The target is peptide-methionine (R)-S-oxide reductase: MAVSKTEEEWRAILSPEQFRVIRQKGTEAPGTGEYNKHYKDGVYTCAACDAPLYKSTTKFDSGCGWPAFFDAIPGAVKRNEDNSHGMKRIEIVCSSCGGHLGHVFKGEGFKTPTDERHCVNSVSLKFK

The starting binder is a nanobody (VHH): EVQLVESGGGLVQAGGSLRLSCVASGITIRKRSMAWYRQPPGNERDWVATIFRRNLEYADSVKGRFTVSRDNAKNTLYLQMNSLEPEDTATYYCWDNRKDIWGQGTLVTVSS

In silico complex, binder last:
């Protein structure tokens, strides 16, 4: 189910850092995020709209400094082409509210079912 | 013993450029998550840029002006800083995520 709010409405309910990352496509500093080294059973949800995004069973330790997942809940994230920083990357956003999550990388040789790494800001997530 | 040694800092006029280097020993930097931070005088360290495999990430304040890169053959991390502003004045530190190890820093002073 899609969630639609104005940027002013989002700013009113998100913390400044959540707004910077989720709405303005910022990135949290590496190694510091709440869910970076978090491996509990449950579901990671969008911090902005509470949509379920990732099951804990897809989380793995990539060493990147941010939470990493090898697969999303079906339909939960959308992929956008991102040509920033002089390289082509694939941005991932929450399908429900369009909130920025991070980027997905393919073919890095991790021993996971998909060989994909959804590199996601902890600030974009909540856990339940 | 893991060591990170930064160099390349100095005094530069606003609008100028510098390239910082961070030579690593005791680890191989290939495929590691490594970052640049900076500490302005009298302030906390602020994240600047990170490299991990094919992913480059930048703080908002430096996007489009700074570029992080590495040379695996020289085991060296770089920060190319262009269009420098007085607000970029800081001691710049190299950091390794896995070991949580910092270099000693290199001072960059940007005059107006």
């Amino acid at each position: 189910m899609a969630v639609s709010k104005t940027e002013e409405e989002w700013r009113a309910i998100l913390s400044p850092e959540q707004f910077r990352v989720i709405r303005q496509k910022g990135t949290e500093a590496p190694g510091t995020g709440e869910y970076n080294k978090h491996y509990k059973d449950g579901v990671y949800t969008c911090a902005a709209c509470d949509a379920p995004l990732y099951k804990s069973t897809t989380k793995f330790d990539s060493g990147c400094g941010w939470p990493a997942f090898f697969d999303a809940i079906p339909g939960a994230v959308k992929r956008n082409e991102d040509n920033s920083h002089g390289m082509k990357r694939i941005e991932i956003v929450c399908s429900s509210c369009g909130g920025h999550l991070g980027h997905v990388f393919k073919g890095e040789g991790f021993k996971t079912p998909t060989d994909e790494r959804h590199c996601v800001n902890s600030v974009s997530l909540k856990f339940k | 013993e893991v060591q990170l040694v930064e160099s390349g800092g100095g005094l530069v006029q606003a609008g100028g450029s510098l390239r910082l280097s961070c030579v690593a020993s005791g680890i191989t930097i290939r495929k590691r998550s490594m970052a640049w931070y900076r500490q302005p005088p009298g302030n906390e360290r602020d994240w600047v840029a990170t490299i991990f495999r094919r992913n480059l990430e930048y703080a908002d304040s430096v996007k489009g002006r700074f570029t992080v890169s590495r040379d695996n053959a020289k085991n060296t991390l770089y920060l190319q800083m262009n269009s420098l502003e007085p607000e970029d004045t800081a001691t710049y530190y190299c950091w390794d995520n896995r070991k949580d190890i910092w270099g000693q820093g290199t001072l960059v002073t940007v005059s107006s």

Residues are numbered sequentially along each chain, not by an antibody scheme. All structures and binding outcomes here are computed, and none has been measured.

The site consists mostly of loops. Binder S33 in CDR1, F52 in CDR2 and N97 in CDR3 gather around target G63 and C64. The rest of CDR2 reaches target W66, R89, F105, E108 and their neighbours. Binder W47 and W95 rest against target P30, while binder D60 forms a salt bridge with target R20. Each candidate modifies the running best, initially the starting design.

## Candidate 1: F52R, L56W, E57Y

Predicted binding after F52R, L56W and E57Y, all in CDR2, is far worse than that of the starting design. No reliable pose emerges. The substitutions remove the ring lying against target G63, C64 and R117, enlarge the side chain beside target M87, and eliminate the charge paired with target R89. Any of these could contribute.

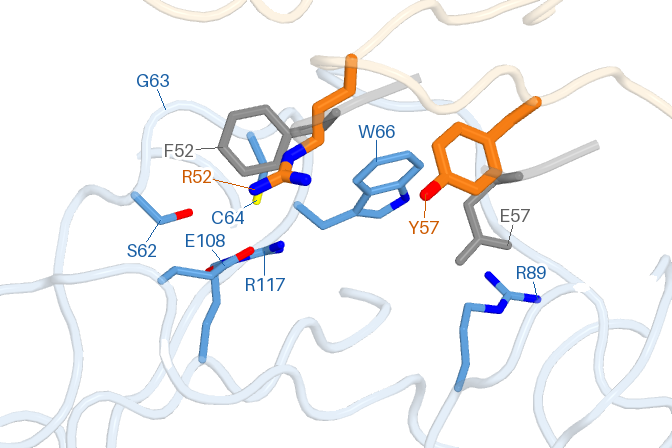
F52R and E57Y near target C64, W66, R89 and R117, with old side chains gray, new ones orange and target residues blue. Throughout, dashed lines are the polar contacts of just the one model drawn; only those that persist from model to model count as bonds in the text.

## Candidate 2: F52L

Following F52L, the binder is expected to bind far less tightly. It cannot be placed on the target with confidence. Leucine is still hydrophobic, so the surface at target G63, C64 and R117 may need phenylalanine's broad, flat ring.

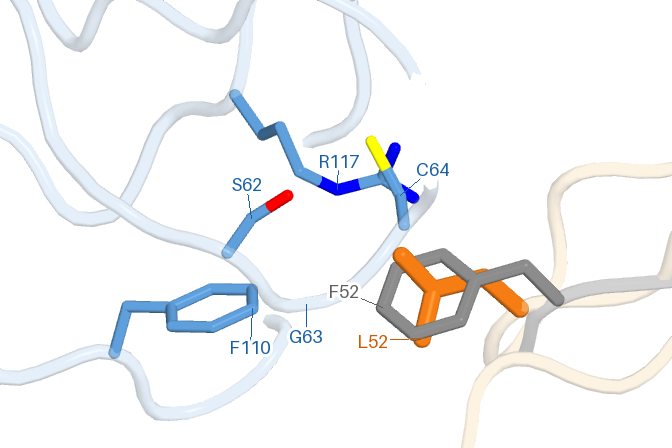
F52L beside target G63, C64, F110 and R117.

## Candidate 3: Y58F

For Y58F, in CDR2, predicted affinity is higher, and this becomes the running best. The substitution removes only a hydroxyl group. Neither ring makes a consistent target contact in this comparison, so the contacts leave the gain unexplained.

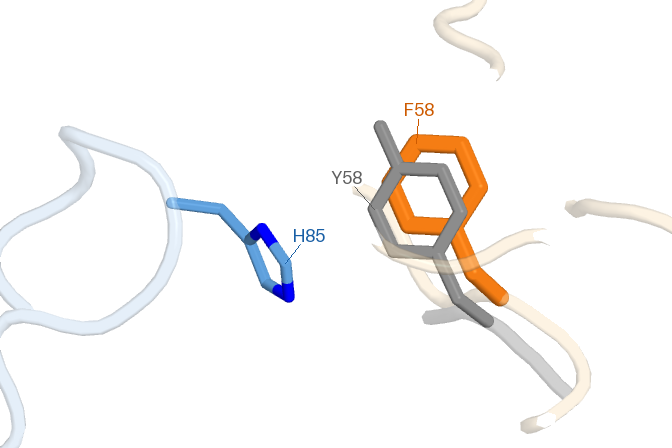
Y58F near target H85.

## Candidate 4: R53L

With R53L, in CDR2, modelled binding stays about where it was, and the running best keeps R53. Leucine loses arginine's hydrogen bond to the backbone of target E108 but still lies against target E108 and F110. This suggests that packing matters more here than the charge or that bond.

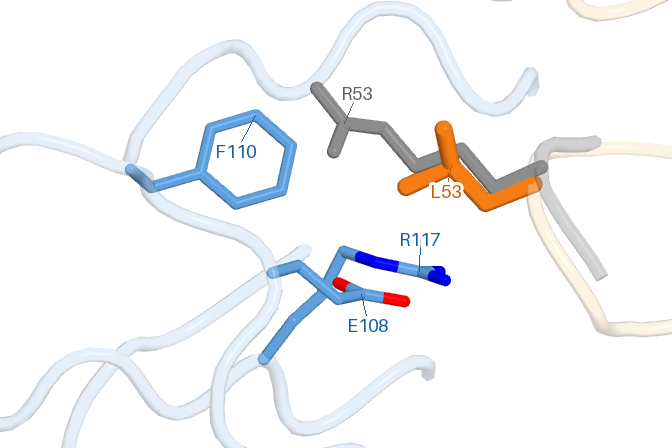
R53L beside target E108 and F110.

## Candidate 5: N55D, N97Y, R98K

Predicted binding after N55D, N97Y and R98K is better than that of the running best, and all three carry forward. In CDR2, D55 turns a hydrogen bond with target R89 into a salt bridge and stays against target F105. In CDR3, Y97 gives up a hydrogen bond to the target G63 backbone, spreads over target G31, G63, C64 and G65, and hydrogen-bonds to target N36. Glycines leave the backbone exposed, which can suit a flat ring.

Position 98 has no consistent target contact either way. Elsewhere, binder Y37 loses a hydrogen bond to the target P30 backbone, and binder W47 loses contact with target E28. D55 and Y97 are both plausible sources of the gain, but this candidate cannot separate the substitutions.

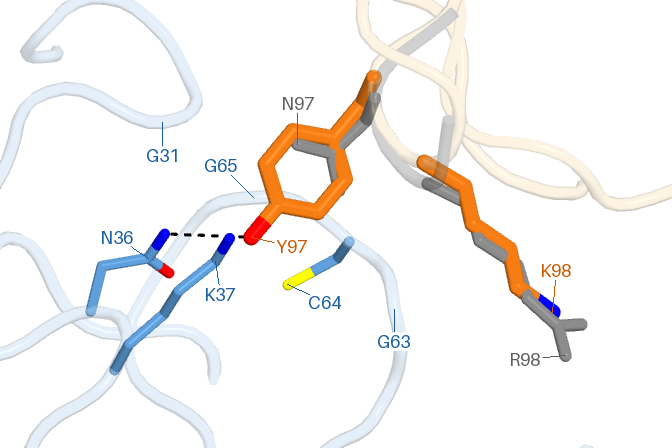
N97Y and R98K, with target G31, N36 and G63 to G65.

## Candidate 6: S33L

Following S33L, the binder is predicted to bind far less tightly. Serine hydrogen-bonds to the backbone of target C64. Leucine touches target P30, C64 and W66 but cannot make that bond, and binder Y97 loses contact with target G63 and C64. The added bulk probably crowds its neighbour.

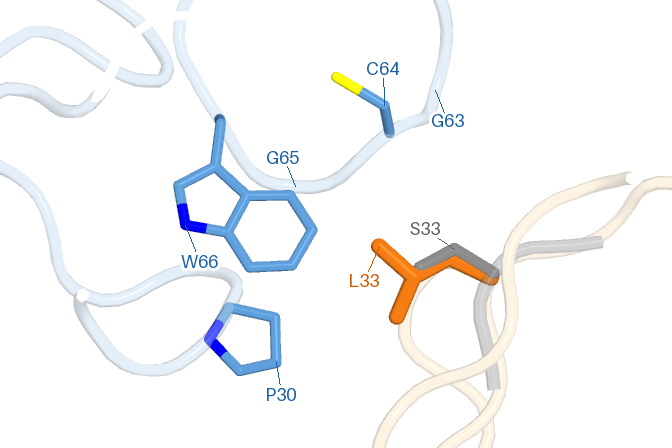
S33L among target P30, C64 and W66.

## Candidate 7: M34I

For M34I, in CDR1, computed affinity is higher, and the substitution joins the running best. Neither side chain consistently touches the target. Binder R54 regains a hydrogen bond to the target K106 backbone, also seen in the starting design, while binder T50 loses contact with target P30. The benefit may be indirect, through how the nanobody supports its loops.

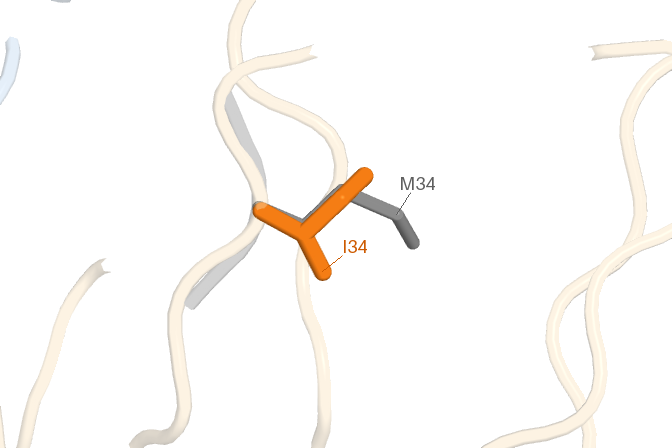
M34I, with no target residue close enough to be drawn.

## Candidate 8: R54A, D55P, Y97R

With R54A, D55P and Y97R, predicted binding gets much worse. There is no dependable pose to inspect. The substitutions shorten a side chain that meets target F105 and K106, replace the partner of target R89 with a rigid proline, and remove the ring covering the target's glycines. Their individual costs are unknown.

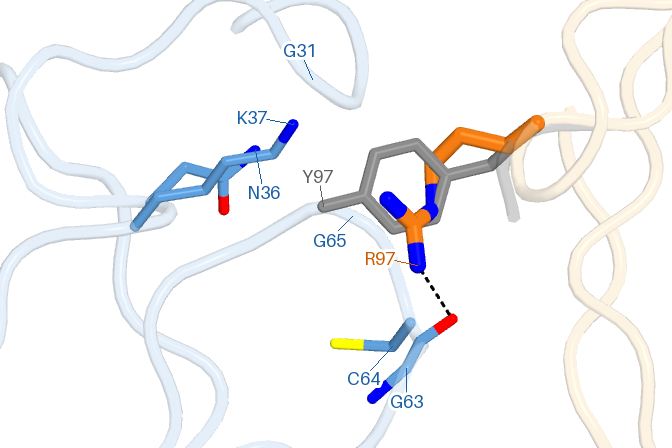
Y97R near target G31, N36, K37 and G63 to G65.

## Candidate 9: W95Y

Modelled binding after W95Y, in CDR3, is worse than that of the running best. Tryptophan rests against target P30, whereas tyrosine finds no lasting contact. Proline rings often sit well on aromatic faces, and the smaller tyrosine may not reach this one.

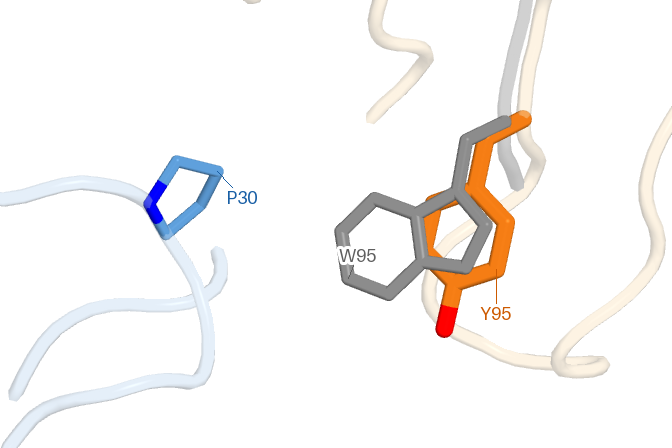
W95Y beside target P30.

## Candidate 10: L56M

Following L56M, the binder is expected to bind about as tightly as the running best, which keeps L56. Both residues touch target M87 and hydrogen-bond to target R89 through their own backbone. That bond needs no particular side chain, and either hydrophobic group seems adequate for the packing.

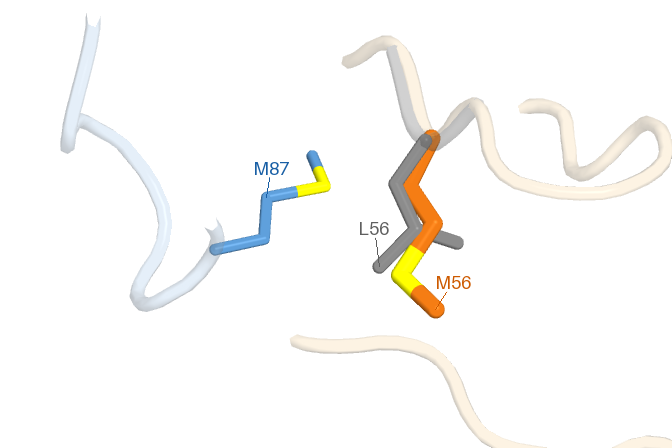
L56M beside target M87.

## Candidate 11: D55E, L56F, Y97L

For D55E, L56F and Y97L, predicted affinity is much lower. The longer E55 switches its salt bridge from target R89 to R117 and touches target W66, F105 and C119. F56 keeps leucine's contacts, while L97 only grazes the patch that tyrosine covers and has no bond to target N36. Target P30 gains contact with binder T50 but loses binder W95. Positions 55 and 97 are the likelier causes, though neither is isolated.

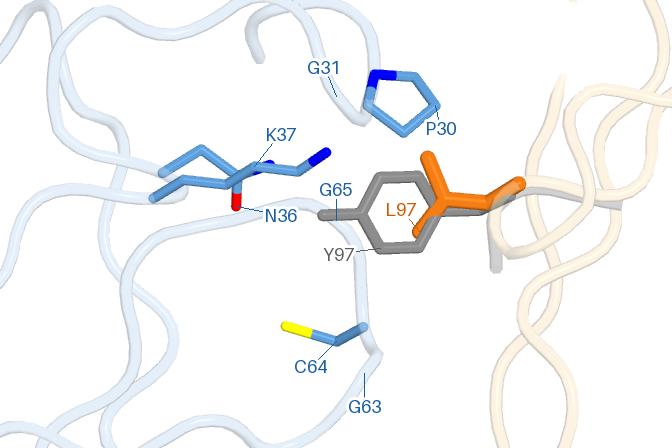
Y97L near target G31, N36 and G63 to G65.

## Candidate 12: D55Y

When it comes to D55Y, computed binding gets worse. Tyrosine keeps contact with target F105 and adds W66 and C119, but forfeits the salt bridge to target R89. Packing is also lost between binder R53 and target E108, and between binder E57 and target W66. The new contacts apparently cannot repay these losses.

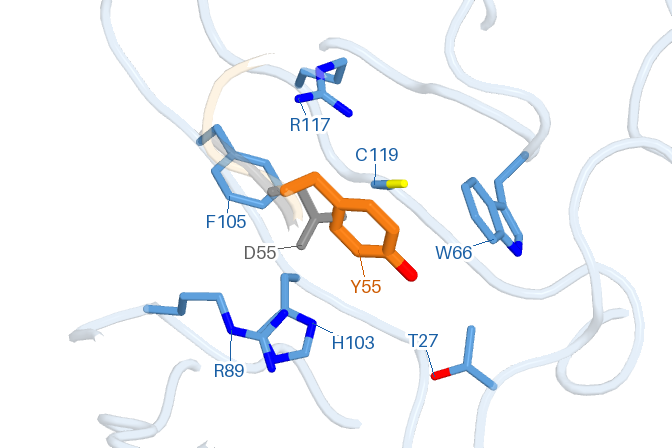
D55Y among target W66, R89, F105 and C119.

## Candidate 13: S33M

Predicted binding after S33M is far worse than that of the running best. Methionine touches target P30 and C64 without serine's hydrogen bond. Binder Y97 loses contact with target C64, as does binder F52 with target F110. Even a flexible side chain seems too large here.

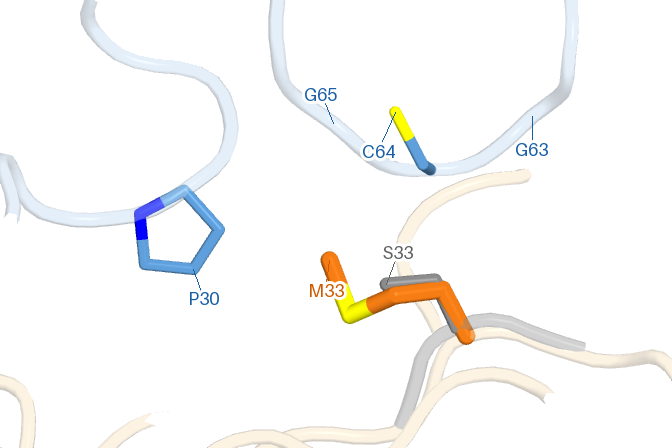
S33M beside target P30 and C64.

## Candidate 14: Y97H

Following Y97H, the binder is expected to hold the target far less tightly. Histidine touches only target G65, losing the rest of the patch and the hydrogen bond to target N36. Aromatic character alone appears insufficient without tyrosine's size and reach.

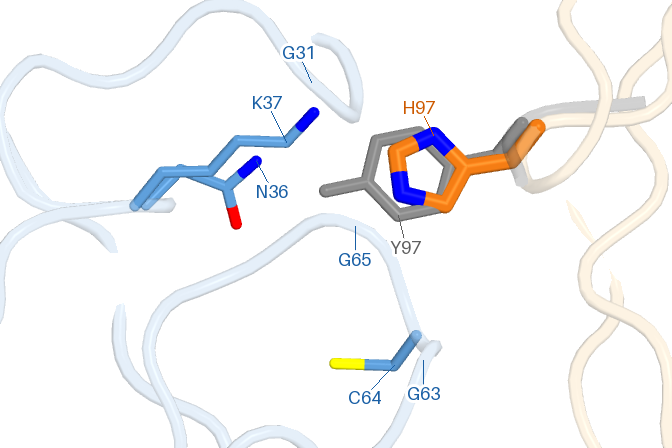
Y97H near target G31, N36 and G63 to G65.

## Candidate 15: R53P

For R53P, predicted affinity is much lower. No trustworthy pose is found. Because leucine is tolerated here, losing arginine's charge or its bond to target E108 is an unlikely explanation. Proline restricts the backbone and lacks an amide hydrogen, so it may distort CDR2.

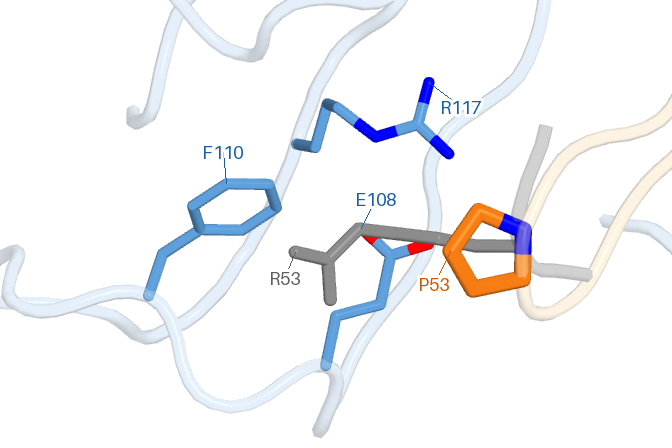
R53P beside target E108 and F110.

## Candidate 16: S33Y

With S33Y, modelled binding gets much worse. The binder's placement is too uncertain to assign contacts. As with leucine and methionine, a bulky group probably cannot replace serine's close fit and hydrogen bond at target C64.

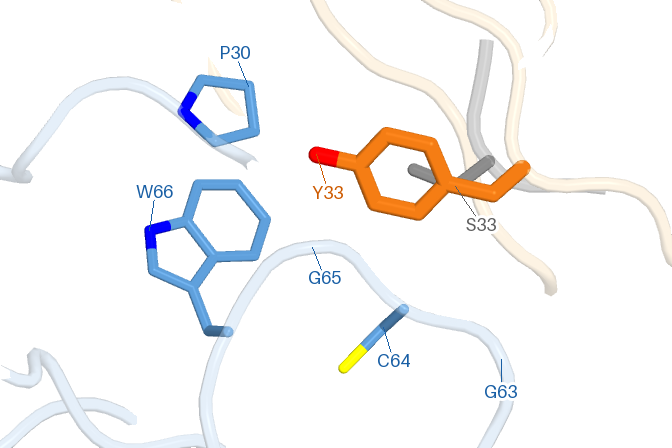
S33Y among target P30, C64 and W66.

## Candidate 17: F58I

Predicted binding after F58I is on par with that of the running best, which keeps F58. By this stage phenylalanine touches target H85, and isoleucine does too. A ring therefore seems unnecessary for this contact.

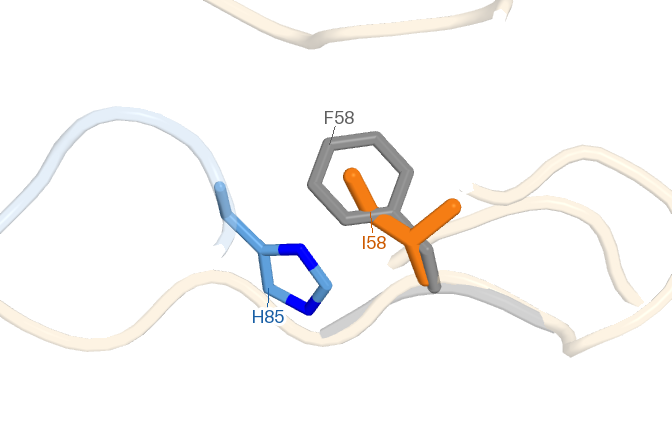
F58I beside target H85.

## Candidate 18: Y97N

Following Y97N, the binder is predicted to bind far less tightly. The original asparagine recovers its hydrogen bond to the target G63 backbone but lacks tyrosine's broad packing and bond to target N36. Since D55 and K98 remain, this reversal isolates Y97 as an important contributor in the running best.

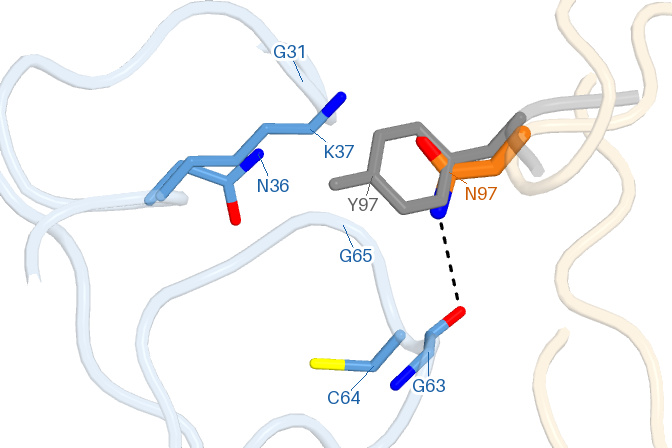
Y97N near target G31, N36 and G63 to G65.

## The overall best and what the target favors

The overall best is candidate 7, carrying M34I, N55D, Y58F, N97Y and R98K: EVQLVESGGGLVQAGGSLRLSCVASGITIRKRSIAWYRQPPGNERDWVATIFRRDLEFADSVKGRFTVSRDNAKNTLYLQMNSLEPEDTATYYCWDYKKDIWGQGTLVTVSS

It is predicted to bind far better than the starting design, and its interface is modelled with confidence.

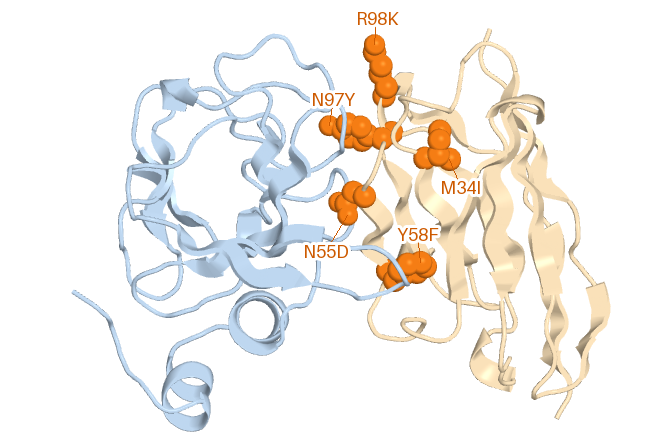
The whole final complex, with the target pale blue, the binder pale orange and side chains that differ from the start as orange spheres.

The predictions favor a binder that fits closely around target G63 to G65. That means a small, hydrogen-bonding serine at binder position 33, phenylalanine at 52, and tyrosine at 97 to cover the glycines and reach target N36. They also favor tryptophan at 95 against target P30 and a short acidic side chain at 55 facing target R89. Binder E57 pairs with the same arginine, though it is never changed alone.

There is more freedom at binder positions 53 (arginine or leucine), 56 (leucine or methionine) and 58 (phenylalanine or isoleucine). Isoleucine is preferred to methionine at 34, probably for indirect reasons. The predictions argue against bulk at 33, proline at 53, tyrosine at 55, and smaller replacements for the rings at 52, 95 and 97.